A tyrosine at the end of a β-strand was the landmark of the site on the target, a thioesterase domain-containing protein from Bacillales. A 69-residue minibinder paired its third strand with that strand and laid its first helix against the neighbouring target helix.

Target sequence: MKKTTFIQPDPKAWLDTFHFEIPIKIRYCETDMLGHVNNVSYFMYFEQGRIEYFENLGLTEDLFSDKKVSVVADLECQYLAQLYLKDALKLHVRVAEIGRSSMDVQYAIVVDDALKAAGRGTIVLIDTESGKSTPIPDSARERISTFEGWM

Starting binder sequence: SDFPYEIEIEPLDDGGYRVTIRFPADDPDDLDKEDRYIKMTFTADAFADFLGNLEYYLEMMHRLFFFGQ

Predicted starting complex, target first:
Amino acid sequence: MKKTTFIQPDPKAWLDTFHFEIPIKIRYCETDMLGHVNNVSYFMYFEQGRIEYFENLGLTEDLFSDKKVSVVADLECQYLAQLYLKDALKLHVRVAEIGRSSMDVQYAIVVDDALKAAGRGTIVLIDTESGKSTPIPDSARERISTFEGWM
Amino acid sequence: SDFPYEIEIEPLDDGGYRVTIRFPADDPDDLDKEDRYIKMTFTADAFADFLGNLEYYLEMMHRLFFFGQ
Repeated sequence: MKKTTFIQPDPKAWLDTFHFEIPIKIRYCETDMLGHVNNVSYFMYFEQGRIEYFENLGLTEDLFSDKKVSVVADLECQYLAQLYLKDALKLHVRVAEIGRSSMDVQYAIVVDDALKAAGRGTIVLIDTESGKSTPIPDSARERISTFEGWM
Repeated sequence: SDFPYEIEIEPLDDGGYRVTIRFPADDPDDLDKEDRYIKMTFTADAFADFLGNLEYYLEMMHRLFFFGQ
């Protein structure tokens, strides 16, 4: 299989592209008997960060309403180092690309300036009445582009 | 588990593993009738931990697509 990484051009440069972070408090129920955070919990952290990213940009109504919903089409995580209950975790979130009806959202889990995990996922905007993908509104596209520095 | 899934496990050059899981779209009333994918890249030790909990993780990962955001 071709090795493909979204961590471009290198981890330090990639981390410098993030402008939004939240703290995540790891809970005991999220750890296994070896003291490691469960692999699936990382995706739940991504979800929390994604929601807060959009809330910070005032996009909740555009992306999570009775007329339009965001669905997750795929998820990816590279587990680079373990996370433990006492870690002070920072979750970084960015939108890397906006398509017509989709966004590539990227995530970085950092503890003490060390990258512990990197993730991404595609979300697709769905019109709830038709059940079909629908274009991301121009206002949402503009707010994300401004925040991410794309102009 | 009572849902369909396909698992692909690929050893990596560094001794780690990449696991890809496909959850087929199986509900004709699903709003988005597309397959869902999760990819996970592990070190060798982390992969052993993942395997030890596989059934539990399959259930949780399926819920990421179909019961929550």

At the start, binder Y37, K39 and T41 formed backbone hydrogen bonds with target L75, C77 and the tyrosine, Y79. Binder Y57, M60, L64 and F65 covered a largely nonpolar surface that included target V40, F43, V72 and L75. All structures and effects on binding described here were predicted by computation, not measured. Each trial was compared with the parent sequence, the best-ranked design at that point.

## Trial 1: K39N

K39N ranked about level with the parent sequence and was not retained. On the binder's third strand, asparagine made the same backbone hydrogen bonds to target L75 and C77 as lysine, and it also lay against target E76. Strand pairing uses main-chain atoms, which probably explains why a shorter, uncharged side chain was tolerated.

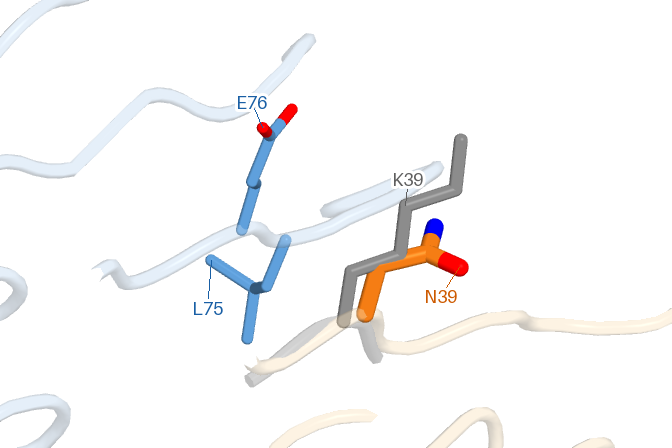
K39N is shown with the old side chain in gray, the new one in orange and target L75 and E76 in blue. Dashes in these pictures mark polar contacts in a single prediction; some don't hold up in repeat predictions, and the text doesn't count them.

## Trial 2: A46H

A46H outperformed the parent sequence in silico by a large margin and was carried forward. Alanine, in the binder's first helix, had only grazed target Q82. Histidine rested against target Y79, A81 and Q82 and formed a hydrogen bond to the backbone of A81. Its ring apparently filled vacant space where the target strand runs into a loop, offering both a flat packing surface and a polar partner for the main chain.

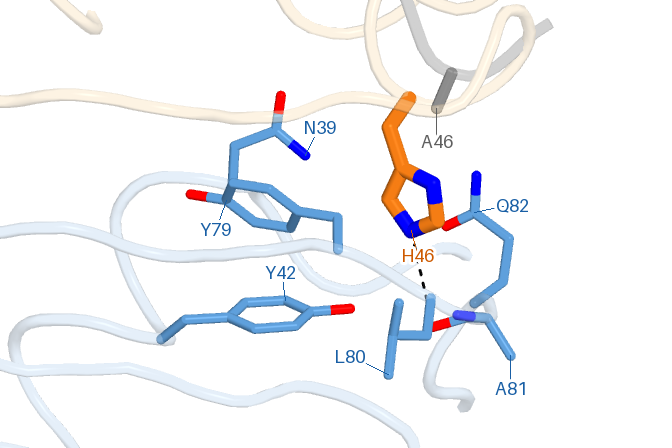
A46H is shown among target N39, Y42, Y79, L80, A81 and Q82.

## Trial 3: K39Y

The ranking was essentially unchanged by K39Y, so lysine stayed. Tyrosine preserved the backbone bonds to target L75 and C77 and the contact with E76. Elsewhere, binder R18 gained a salt bridge to target E76 and binder M60 reached target M44, while binder I38 lost contact with target L75. These shifts brought no evident net benefit.

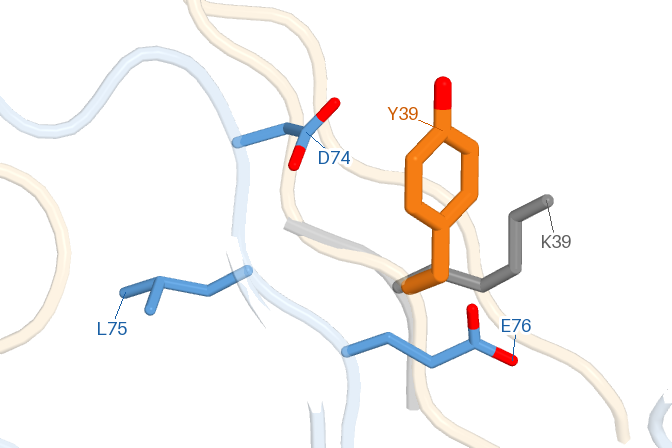
K39Y appears beside target D74, L75 and E76.

## Trial 4: Y57D

With Y57D the design ranked better and became the parent sequence. The tyrosine on the binder helix had touched target N38, N39 and V40, whereas aspartate touched only V40. At the same time, binder Y56 gained contact with target V40, and binder M60 with target M44. Removing the bulky ring may have let the helix settle more favourably, since the aspartate's own contacts did not explain the gain.

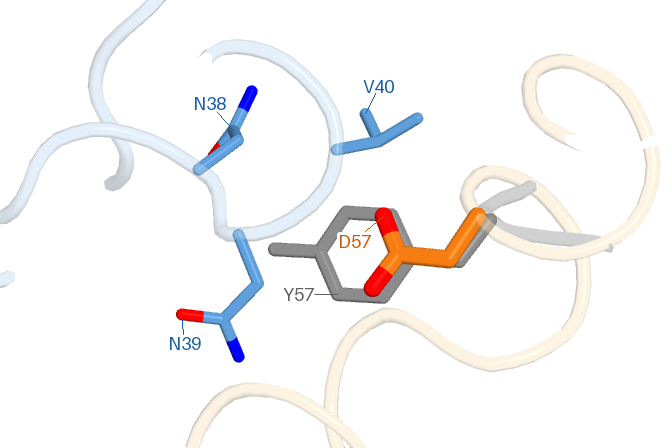
Y57D is drawn with target N38, N39 and V40.

## Trial 5: L64F

L64F underperformed in silico and was discarded. Leucine on the binder helix lay against target F43 and L75, and phenylalanine added target M44 and E47. However, binder Y56 and D57 both left target V40, and binder H46 lost its backbone hydrogen bond to target N39. New contacts formed with target N39 and Q82 but did not make up the difference. The larger ring may have displaced the helix from a better position.

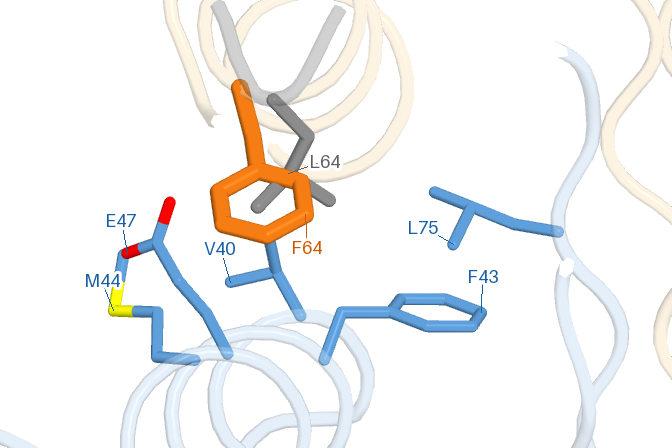
L64F is shown with target V40, F43, M44, E47 and L75.

## Trial 6: M61I

The M61I variant ranked worse than the parent sequence, and methionine was kept. Both side chains reached target V40 from the binder helix. With isoleucine, binder Y56 lost target V40 and binder L64 lost target L75, although binder Y37 gained target D74. Isoleucine branches close to the backbone and is less flexible than methionine, which could have disturbed the packing of its neighbours.

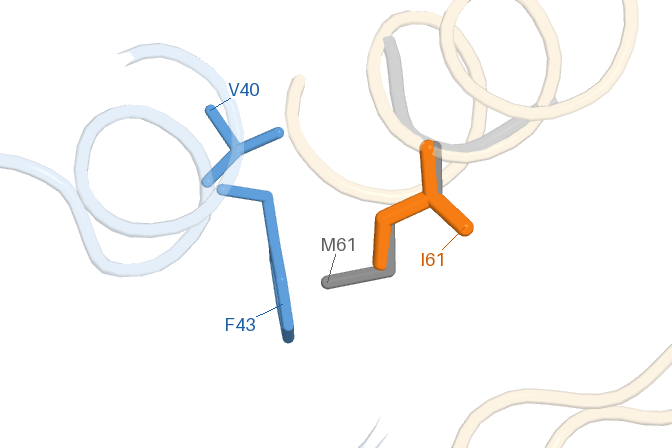
M61I appears next to target V40 and F43.

## Trial 7: Q69N

Q69N made no appreciable difference to the ranking and was not adopted. At the binder's C-terminus, glutamine and the shorter asparagine each made only glancing contact with target E47. Binder E10 and L12 lost their contacts with target M1, which suggested that these contributed little.

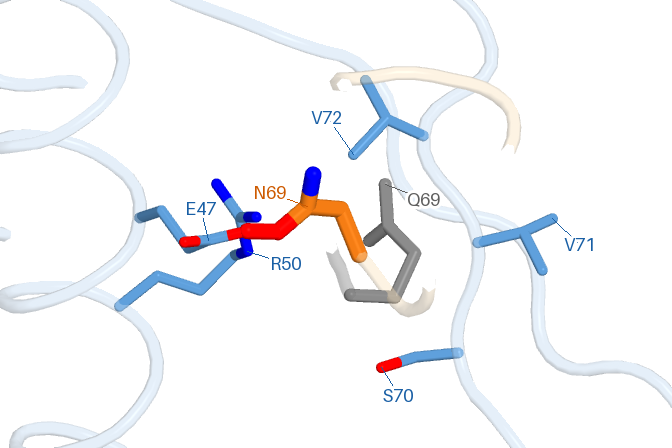
Q69N is drawn with target E47, R50, S70, V71 and V72.

## Trial 8: D49E

D49E ranked worse, leaving the parent sequence unchanged. Aspartate on the binder helix formed hydrogen bonds to target H36 and Q82, despite lying near the like-charged target D32. Glutamate kept those bonds, remained near that charge and added contact with target L34. Binder H46, however, lost its hydrogen bonds to target N39 and A81, and binder L12 lost target M1. The extra methylene probably upset the polar network around binder H46.

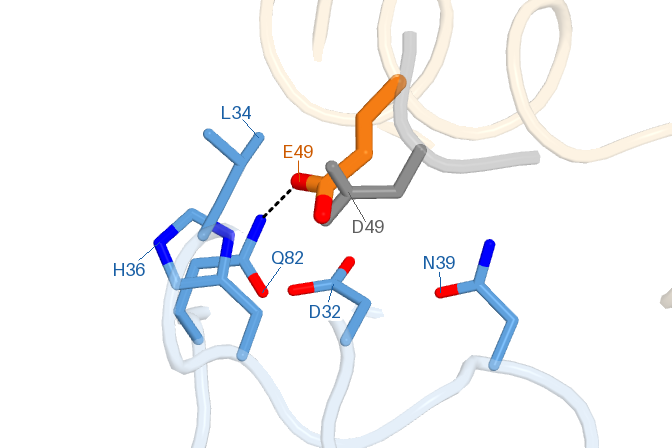
D49E is shown among target D32, L34, H36, N39 and Q82.

## Trial 9: D14F

D14F performed on a par with the parent sequence in silico and was set aside. The aspartate, in a binder loop, had formed a salt bridge with target K3, while phenylalanine found no lasting partner. Binder E10 and L12 also lost target M1. Contacts with the target's N-terminal segment again seemed dispensable.

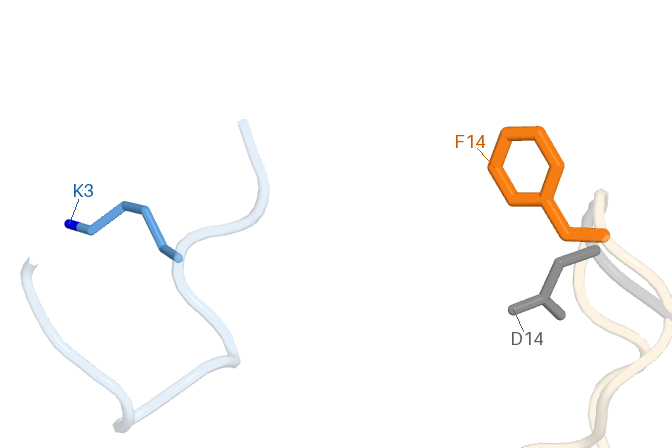
D14F appears with target K3.

## Trial 10: M60V

M60V left the ranking about where it was, and methionine remained. Valine reached the same target residues from the binder helix, V40 and M44, and only the contact between binder E10 and target M1 was lost. A smaller nonpolar side chain appeared sufficient at this position.

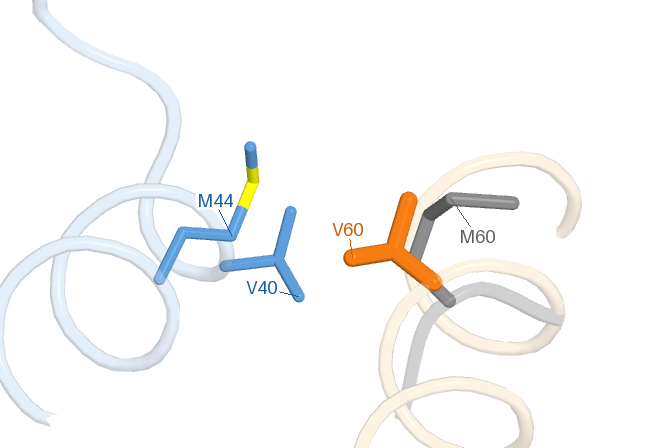
M60V is drawn beside target V40 and M44.

## Trial 11: F65T

The F65T mutation underperformed the parent sequence in silico and was dropped. Phenylalanine on the binder helix had spanned target V72, D74 and L75, but threonine only brushed V72. Binder L64 also lost target L75 and binder L12 lost target M1, while binder M61 gained target F43. A small polar side chain probably could not replace the ring's broad coverage of the target strand.

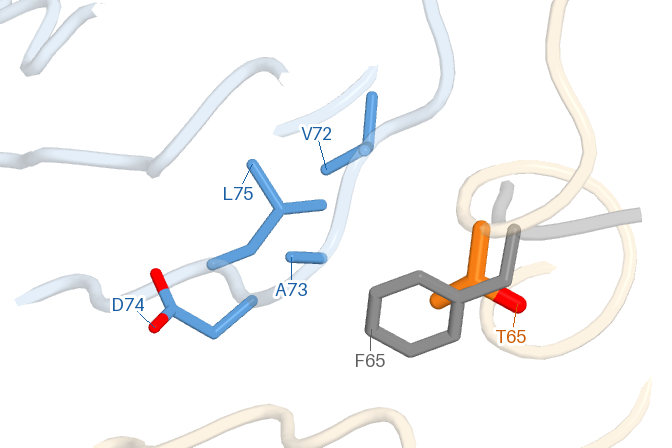
F65T is shown along target V72, A73, D74 and L75.

## Trial 12: F42L

F42L ranked better and was incorporated into the parent sequence. Phenylalanine on the binder's third strand had contacted target N39 and Y79, and leucine kept only Y79. Elsewhere, binder D32 regained its starting contact with target V71, and binder L64 reached target M44. The smaller side chain may have fitted more easily beside the tyrosine while preserving nonpolar packing.

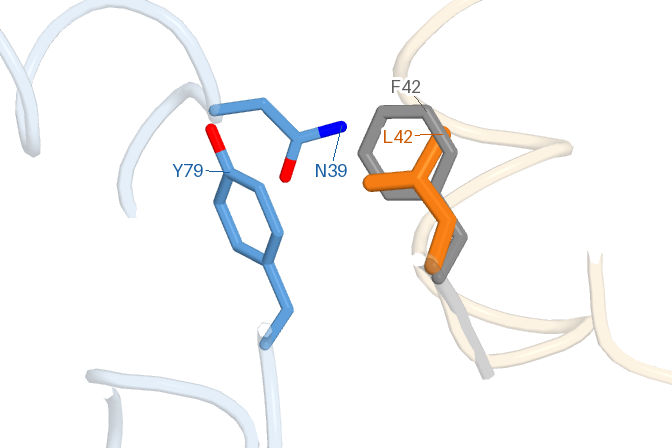
F42L appears with target N39 and Y79.

## Trial 13: Q69E

Q69E ranked much like the parent sequence and was not kept. The binder's terminal glutamine had by now come to lie against target F64, whereas glutamate made no persistent target contact. Together with Q69N, this suggested that the terminal side chain mattered little.

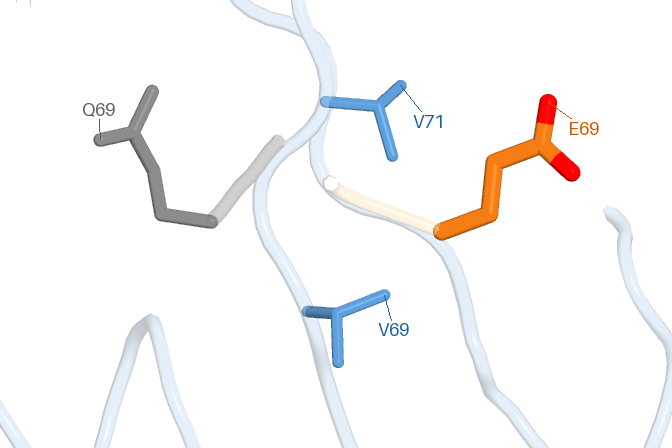
Q69E is shown near target V69 and V71, with the old binder superimposed on the new pose.

## Trial 14: T41L

T41L was neutral in the ranking, so threonine stayed. Leucine maintained the strand's backbone hydrogen bonds to target C77 and Y79 and its contact with Q78, and it also reached target K3. Binder D32 lost target V71, and binder L64 lost target L75. As at binder position 39, the pairing seemed to matter more than the side chain.

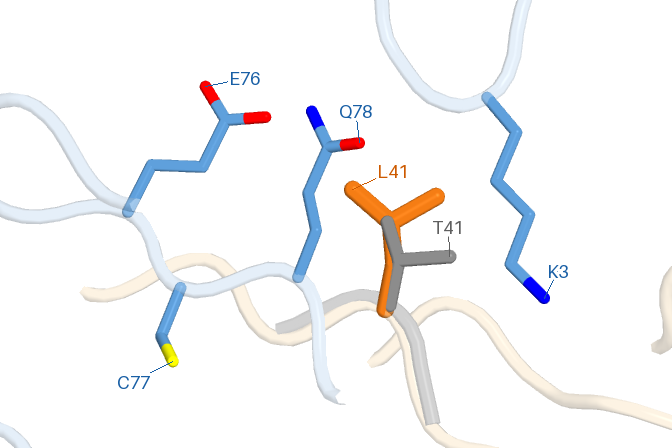
T41L is drawn with target K3, E76, C77 and Q78.

## Trial 15: K39H

K39H ranked neither clearly better nor worse and was not carried forward. Histidine reproduced the backbone bonds to target L75 and C77 and the contact with E76, while binder I38 regained target L75. Asparagine, tyrosine and histidine had each matched lysine, so lysine's positive charge appeared unnecessary even beside the acidic target E76.

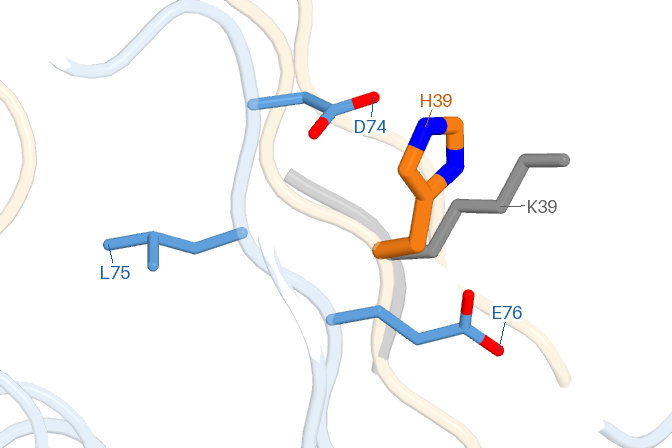
K39H appears alongside target D74, L75 and E76.

## Trial 16: D32F

D32F outperformed the parent sequence in silico and was retained. In this binder loop, aspartate had touched only target V71, whereas phenylalanine lay across target V71, A73 and V124. Binder I38 gained contact with target L75 as binder L64 lost it. The three small nonpolar target side chains probably suited an aromatic ring better than a carboxylate, which is costly to withdraw from water.

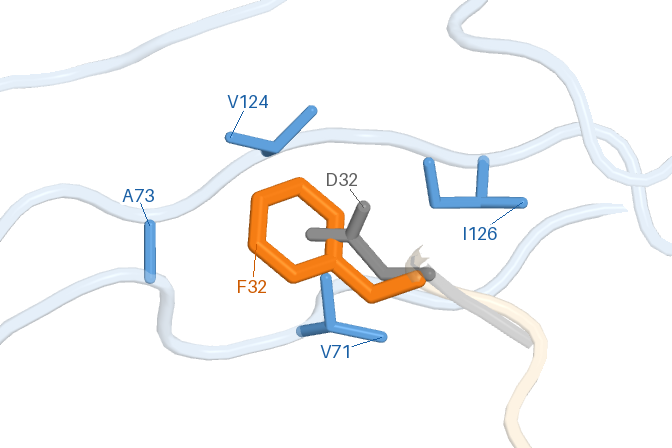
Binder D32F is shown against target V71, A73, V124 and I126.

## The final design and the target's preferences

The best design overall carried D32F/F42L/A46H/Y57D. It ranked far better than the starting binder, and its interface was predicted with confidence.

Final binder sequence: SDFPYEIEIEPLDDGGYRVTIRFPADDPDDLFKEDRYIKMTLTADHFADFLGNLEYDLEMMHRLFFFGQ

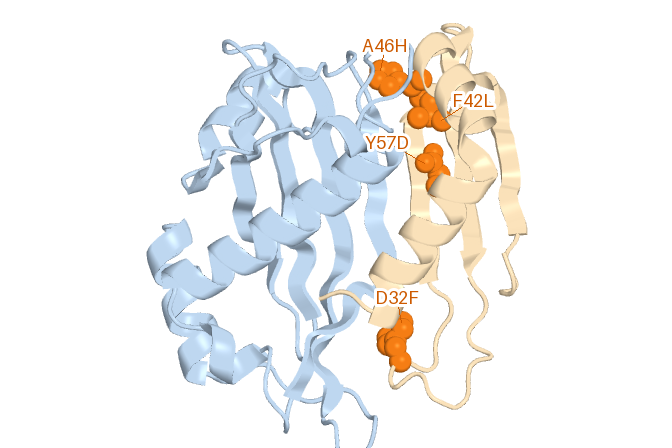
The whole final complex is shown with the target in pale blue, the binder in pale orange and the D32F/F42L/A46H/Y57D side chains as orange spheres.

The predictions favoured a binder whose strand paired, through the backbones of Y37, K39 and T41, with target A73, L75, C77 and Y79. Binder positions 39 and 41 tolerated every side chain tried. The alternating binder residues I38, M40 and L42 supplied nonpolar packing against target F43, L75 and Y79, with leucine preferred to phenylalanine at position 42.

The two ends of the paired strand called for different chemistry. Near target Y79, A81 and Q82, the predictions favoured a side chain able both to pack and to hydrogen bond, and histidine at binder position 46 gave the largest single gain. Beside it, a short aspartate at position 49 linked target H36 and Q82. At the other end, target V71, A73 and V124 favoured a hydrophobic ring at binder position 32.

Along the binder helix, the preferred set was aspartate at 57, methionine or valine at 60, methionine at 61, leucine at 64 and phenylalanine at 65. The predictions argued against bulky rings at 57 and 64, a longer acid at 49, a β-branched residue at 61 and a small polar residue at 65. Overall, they favoured added bulk where it reached uncovered target surface, and disfavoured it where it broke the hydrogen bonds around binder H46 or the packing on target V40.